Shaping a minibinder for a DUF2787 protein

The target is a DUF2787 family protein from the bacterium Moritella viscosa. Its binding site has a nonpolar middle formed by Leu91, Met102, Val114, Val118, Leu121 and Trp122. Charged residues such as Glu90, Lys105 and Asp117 border it, and it extends past Asn125 and Tyr129 to a loop carrying Gly52 and Tyr53.

The target sequence: MTIKINRPNGLKVSPRLIKRLIKLYGDNKVSPAHTFVTVNFRDKDYDAESGGYQPVEIAITKELDGDHWDVVYISNFRYFGYPFAELDIELDFNFDHRSFLMAGKKPMPLNLNVVHDVYQLWERNFLSYVGFGAFDEIKITSW

The starting binder, 74 residues long: MRDFDEDDIEDRFYELFAFLENLDDDDEEIIERYEERLRSYFSRFMTTDDPDEAALIYYMAKLSLEFLRFRRRR

The binder meets the site mainly through its third helix. Each round mutates the parent sequence, meaning the best design so far, and only an improvement replaces it. All structures and outcomes here are a model's predictions, and none has been checked by experiment.

Round 1 combines p.Leu56Tyr and p.Phe70Met, and the model finds the design less likely to bind. Tyr56 keeps most of leucine's nonpolar neighbours but loses target Val118, while Met70 retains phenylalanine's contacts. The bulky tyrosine may fit poorly, though the two mutations are not separated.

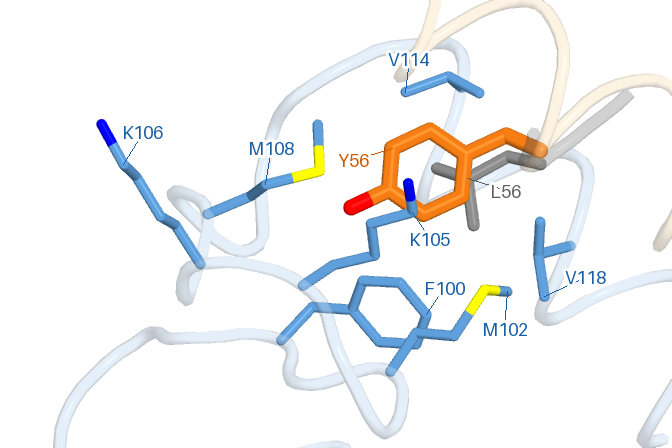
The p.Leu56Tyr mutation, with the old side chain in gray, the new in orange, and target residues including Met102, Val114 and Val118 in blue. Here and below, any dashes link polar atoms that lie close in one sampled model; the text counts only contacts that most of the models share.

Round 2 tries p.Ala55Lys, which makes predicted binding far less likely. Alanine only grazes target Met102 and Lys105, and with lysine the model cannot place the binder reliably. Repulsion between the two lysines is a plausible cause.

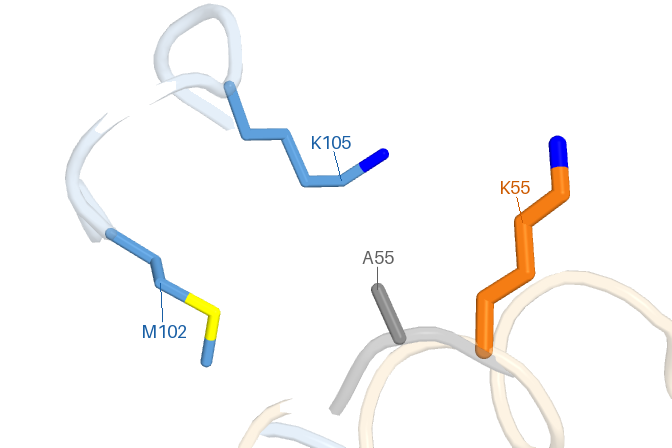
The p.Ala55Lys mutation beside target Met102 and Lys105.

Round 3 introduces p.Phe67Pro, and the design is more likely to bind, by the model. Phenylalanine lies against target Asn125, Ser128 and Tyr129, whereas proline meets target Arg124. Proline usually disturbs a helix, so the gain may come from a change in how the helix sits. This becomes the parent sequence.

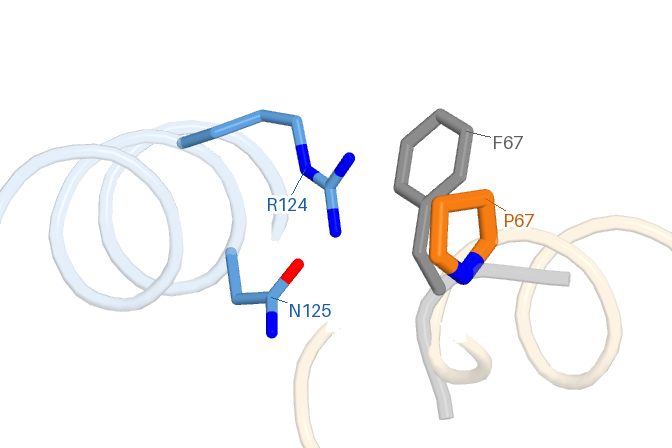
The p.Phe67Pro mutation near target Arg124 and Asn125, with the old binder laid onto the new pose.

Round 4 tests p.Asp52Gly, leaving the predicted chance of binding about the same. Glycine gives up aspartate's salt bridge to target Lys105, which suggests that this charge pair contributes little.

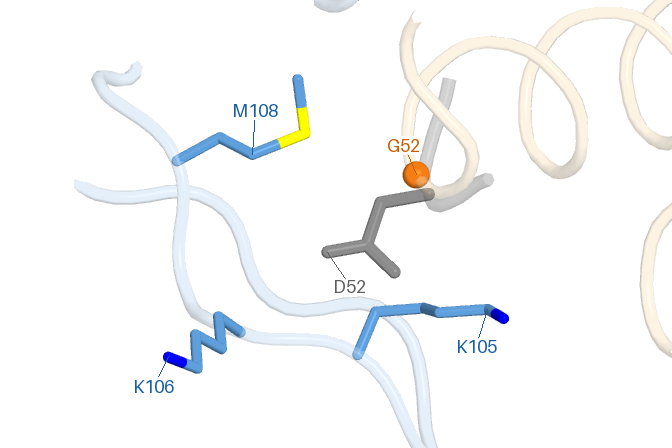
The p.Asp52Gly mutation with target Lys105, Lys106 and Met108.

Round 5 pairs p.Met1Ser with p.Phe70Leu, and the model rates binding more likely. Neither residue at position 1 holds a steady contact. In the parent sequence, Phe70 rests on target Ser128, Tyr129 and Phe132; leucine instead settles against the target loop at Gly52 and Tyr53, probably the more important change. Both mutations carry forward.

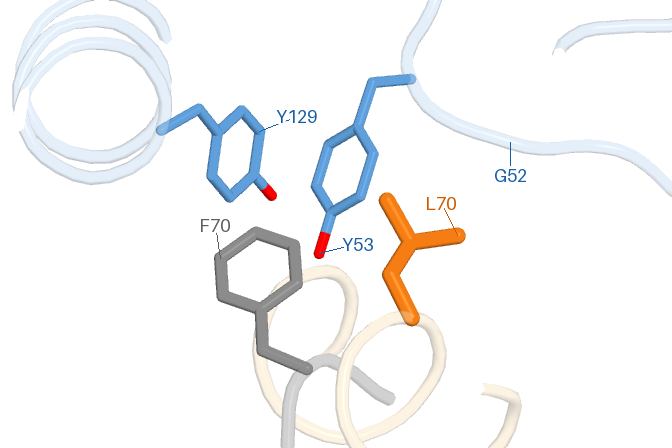
The p.Phe70Leu mutation near target Gly52, Tyr53 and Tyr129, with the old binder laid onto the new pose.

Round 6 makes p.Pro67Ala, and binding is predicted to be less likely. Proline by now touches target Asn125 and Tyr129, while alanine only brushes the tyrosine. Binder Glu66 also loses its hydrogen bond to that ring, so proline may help position its neighbour.

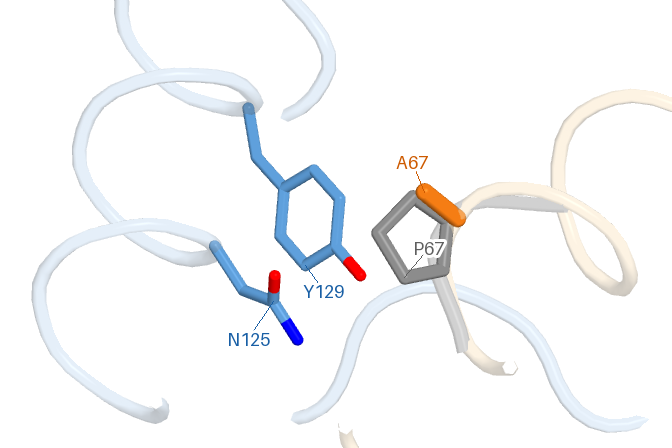
The p.Pro67Ala mutation beside target Asn125 and Tyr129.

With p.Pro67Val and p.Arg74Met, round 7 gives a design the model considers less likely to bind. Valine keeps target Tyr129 but loses Asn125, and the hydrogen bond from binder Glu66 again disappears. Met74 adds only glancing contact. This is consistent with a preference for proline's shape.

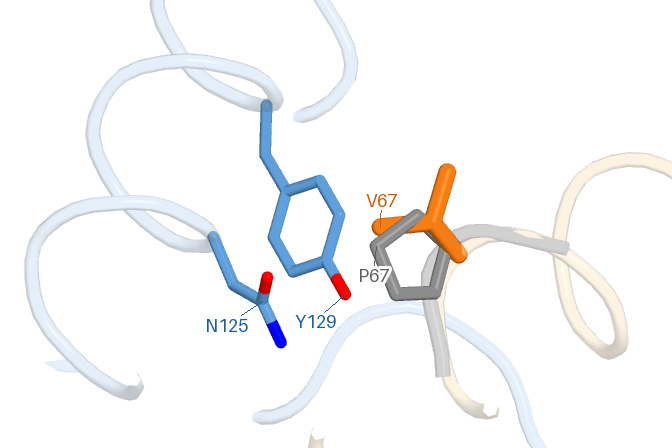
The p.Pro67Val mutation beside target Asn125 and Tyr129.

Round 8 tries p.Leu70Ser, and the binder is far less likely to bind, by the model. Serine loses leucine's contacts with target Gly52 and Tyr53 and scarcely reaches target Tyr129 and Phe132. A small polar group seems unable to replace the nonpolar bulk against this loop.

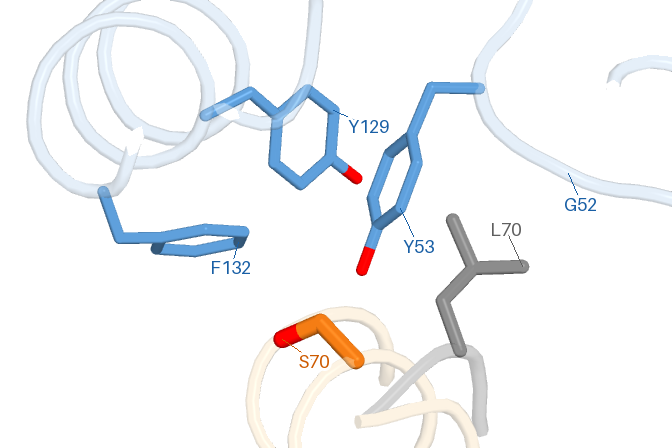
The p.Leu70Ser mutation among target Gly52, Tyr53, Tyr129 and Phe132.

Round 9 brings p.Pro51Thr and p.Leu70Phe, making predicted binding less likely. Position 51 skims target Lys105 either way. The pose shifts, and Phe70 leaves the loop for target Ser128, Tyr129 and Phe132. This mirrors round 5 and strengthens the case for leucine.

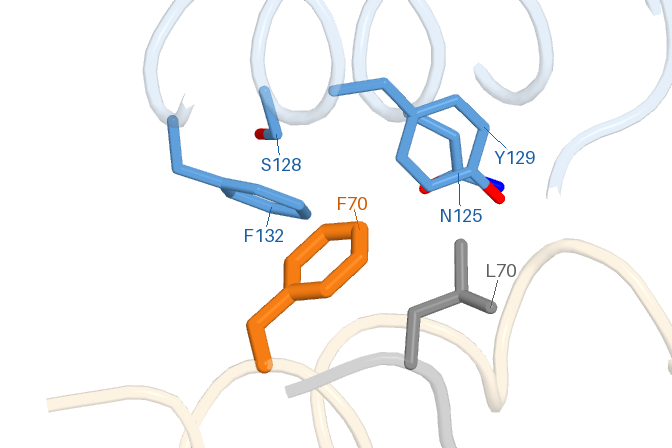
The p.Leu70Phe mutation near target Ser128, Tyr129 and Phe132, with the old binder laid onto the new pose.

Round 10 tests p.Ala55Ser, and the model finds binding about as likely as before. Serine turns a faint contact with target Lys105 into a hydrogen bond. Such bonds compete with water, which may explain the lack of benefit.

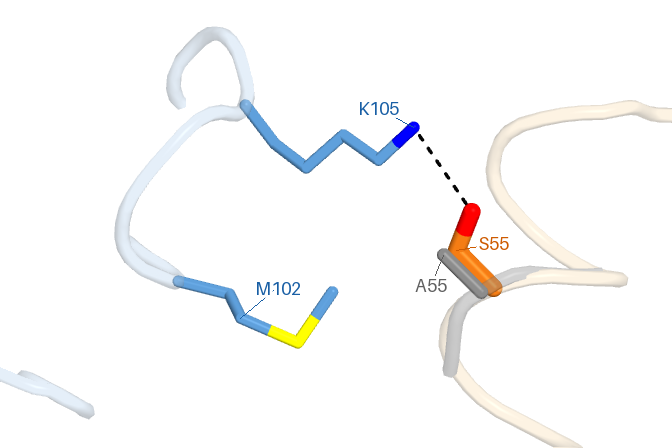
The p.Ala55Ser mutation with target Met102 and Lys105.

In round 11, p.Arg74Tyr leaves the modelled likelihood of binding essentially unchanged. Arginine has no steady partner at this end of the chain, and tyrosine merely grazes target Tyr53.

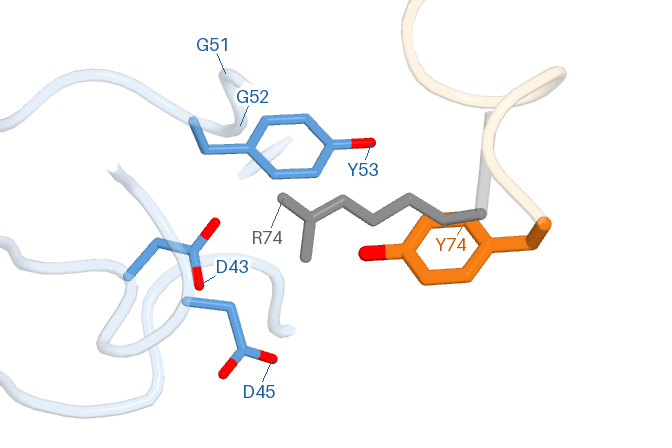
The p.Arg74Tyr mutation near target Asp45, Gly52 and Tyr53.

Round 12 combines p.Tyr59Asn and p.Glu66Ser, and the model judges the result far less likely to bind. Tyr59 hydrogen bonds to target Glu90 and covers target Leu91 and Met102; asparagine loses the bond and hardly reaches the nonpolar pair. Ser66 loses glutamate's hydrogen bond and packing with target Tyr129. Either shortened side chain, or both, could be responsible.

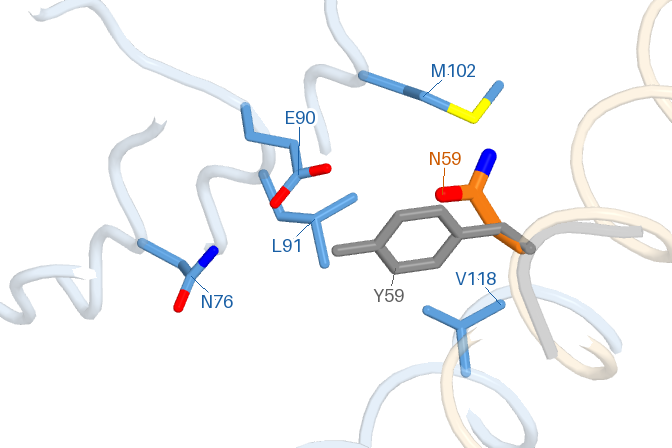
The p.Tyr59Asn mutation with target Glu90, Leu91 and Met102.

Round 13 introduces p.Ala55Leu and p.Tyr59Leu, and binding is about equally likely, by the model. Leu59 drops the hydrogen bond but keeps target Leu91 and Met102 and adds Val118. Leu55 makes fuller contact with target Met102 and Lys105, and binder Lys62 forms a salt bridge with target Glu90. These gains may offset the loss.

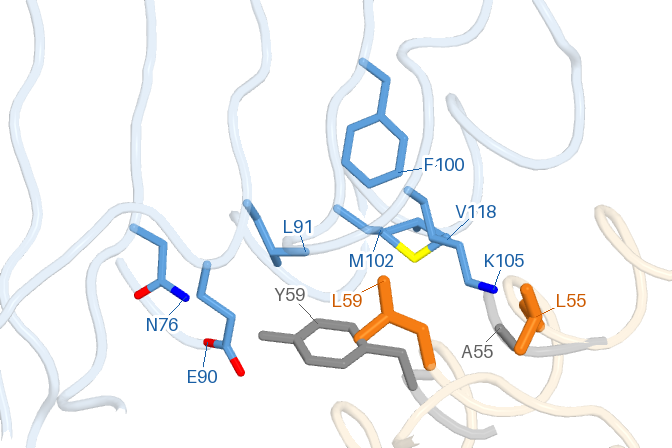
The p.Tyr59Leu and p.Ala55Leu mutations among target Leu91, Met102, Lys105 and Val118.

Round 14 makes p.Leu70Lys and p.Arg73Lys, with binding predicted to be less likely. Position 73 keeps its hydrogen bond to the backbone of target Ser50. Lys70 still touches target Tyr53, but trades packing against Gly52 for a backbone hydrogen bond. A charged group may suit this spot less well than leucine does.

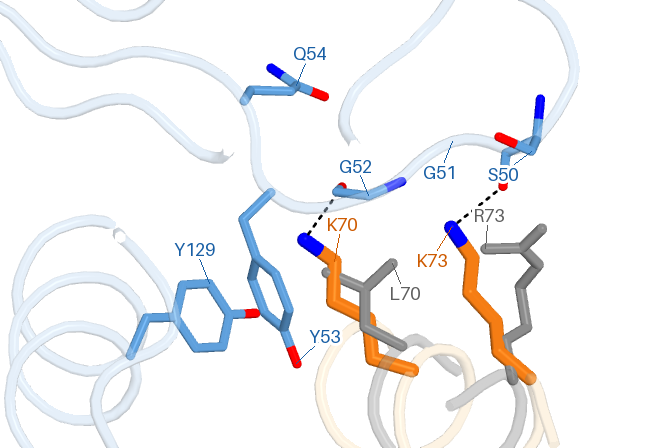
The p.Leu70Lys and p.Arg73Lys mutations beside target Ser50, Gly52 and Tyr53.

Round 15 tries p.Tyr59Lys, and the predicted chance of binding holds steady. Lysine's carbon chain lies along target Leu91 and Met102 while its charged tip pairs with target Glu90, apparently doing both of tyrosine's jobs.

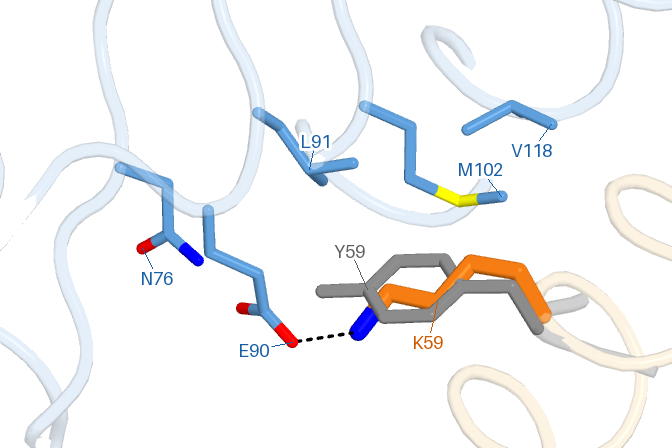
The p.Tyr59Lys mutation with target Glu90, Leu91 and Met102.

After p.Arg74Ser in round 16, the model sees the design as about as likely to bind. Neither side chain makes lasting contact with the target.

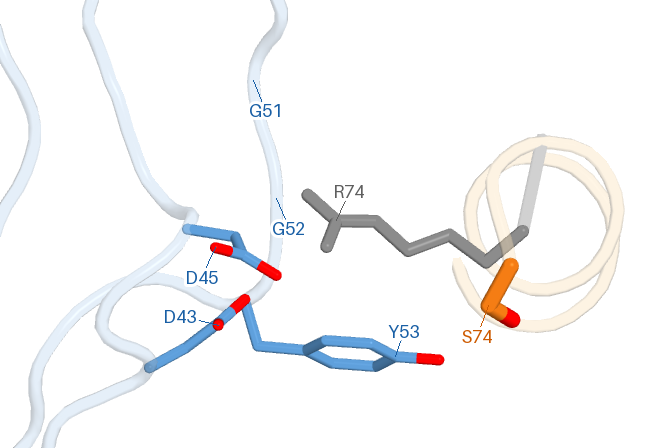
The p.Arg74Ser mutation near target Asp45, Gly52 and Tyr53.

Round 17 pairs p.Pro51Phe with p.Ala55Asn, making little difference to the predicted likelihood of binding. Phe51 finds no steady partner. Asn55 leans on target Lys105 more than alanine does, while binder Asp52 loses its salt bridge to that lysine.

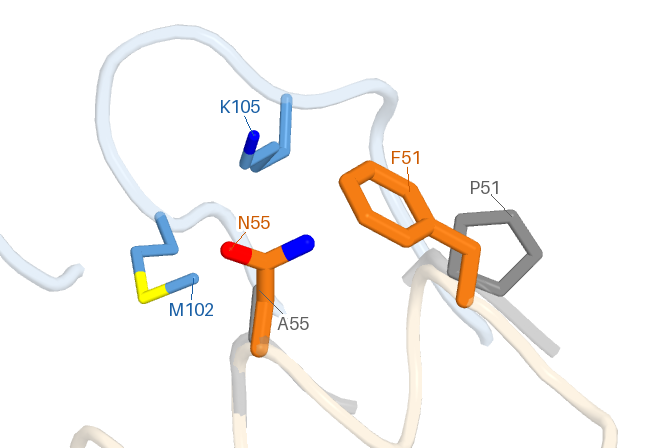
The p.Ala55Asn and p.Pro51Phe mutations with target Met102 and Lys105.

Round 18 combines p.Ile30Leu and p.Leu56Ala, and the design is more likely to bind, by the model. Position 30 has no steady target contact before or after. Ala56 keeps target Met102 and Val114 but gives up Phe100, Met108 and Val118, while binder Ala55 now rests against target Met102. A smaller side chain may let the helix settle closer, but the contacts alone do not explain the gain, and neither mutation is tested singly. Both are kept.

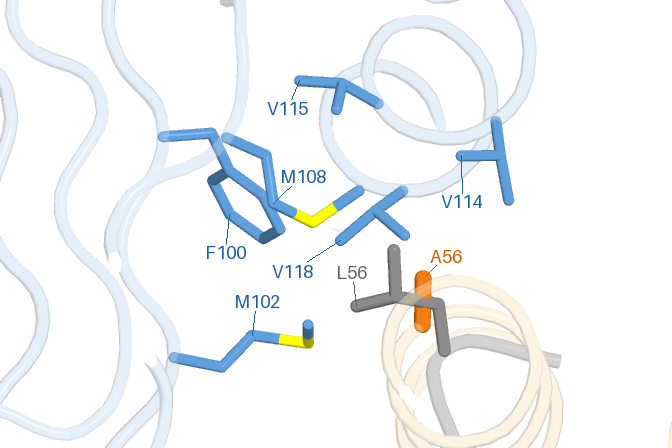
The p.Leu56Ala mutation among target Phe100, Met102, Met108, Val114 and Val118.

The best design carries p.Met1Ser, p.Ile30Leu, p.Leu56Ala, p.Phe67Pro and p.Phe70Leu. The model rates it far more likely to bind than the starting binder and is confident of its interface.

Its sequence: SRDFDEDDIEDRFYELFAFLENLDDDDEELIERYEERLRSYFSRFMTTDDPDEAAAIYYMAKLSLEPLRLRRRR

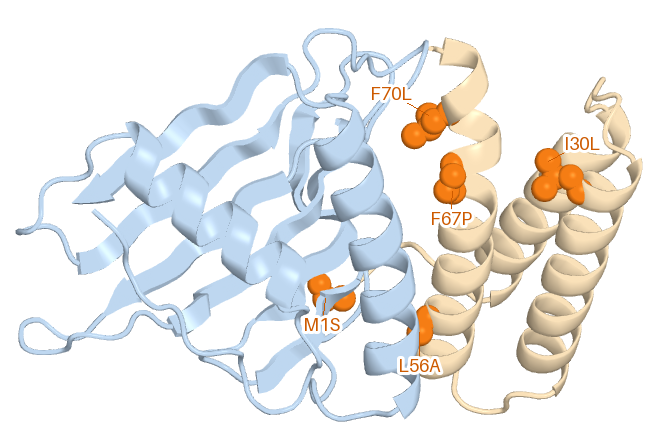
The final complex, with the target in pale blue, the binder in pale orange and the side chains that differ from the start as orange spheres.

For this target, the predictions favor a helix that spans the nonpolar middle and reaches the loop. In the best design, binder Met60 and Leu63 cover the region around target Val118, Leu121 and Trp122, though neither is varied. Binder position 59 appears to need enough hydrocarbon to cover target Leu91 and Met102, with tyrosine or lysine also engaging target Glu90. Further along the binder, the favored arrangement is Glu66 bonding to target Tyr129, proline at 67, and leucine at 70 against target Gly52 and Tyr53.

Alanine appears to suit binder position 56, on evidence from paired mutations. Position 55 accepts several neutral side chains, while Asp52 and Arg74 can be replaced with little predicted effect. The predictions argue most strongly against lysine at 55, serine at 70, and short polar residues at 59 and 66 together.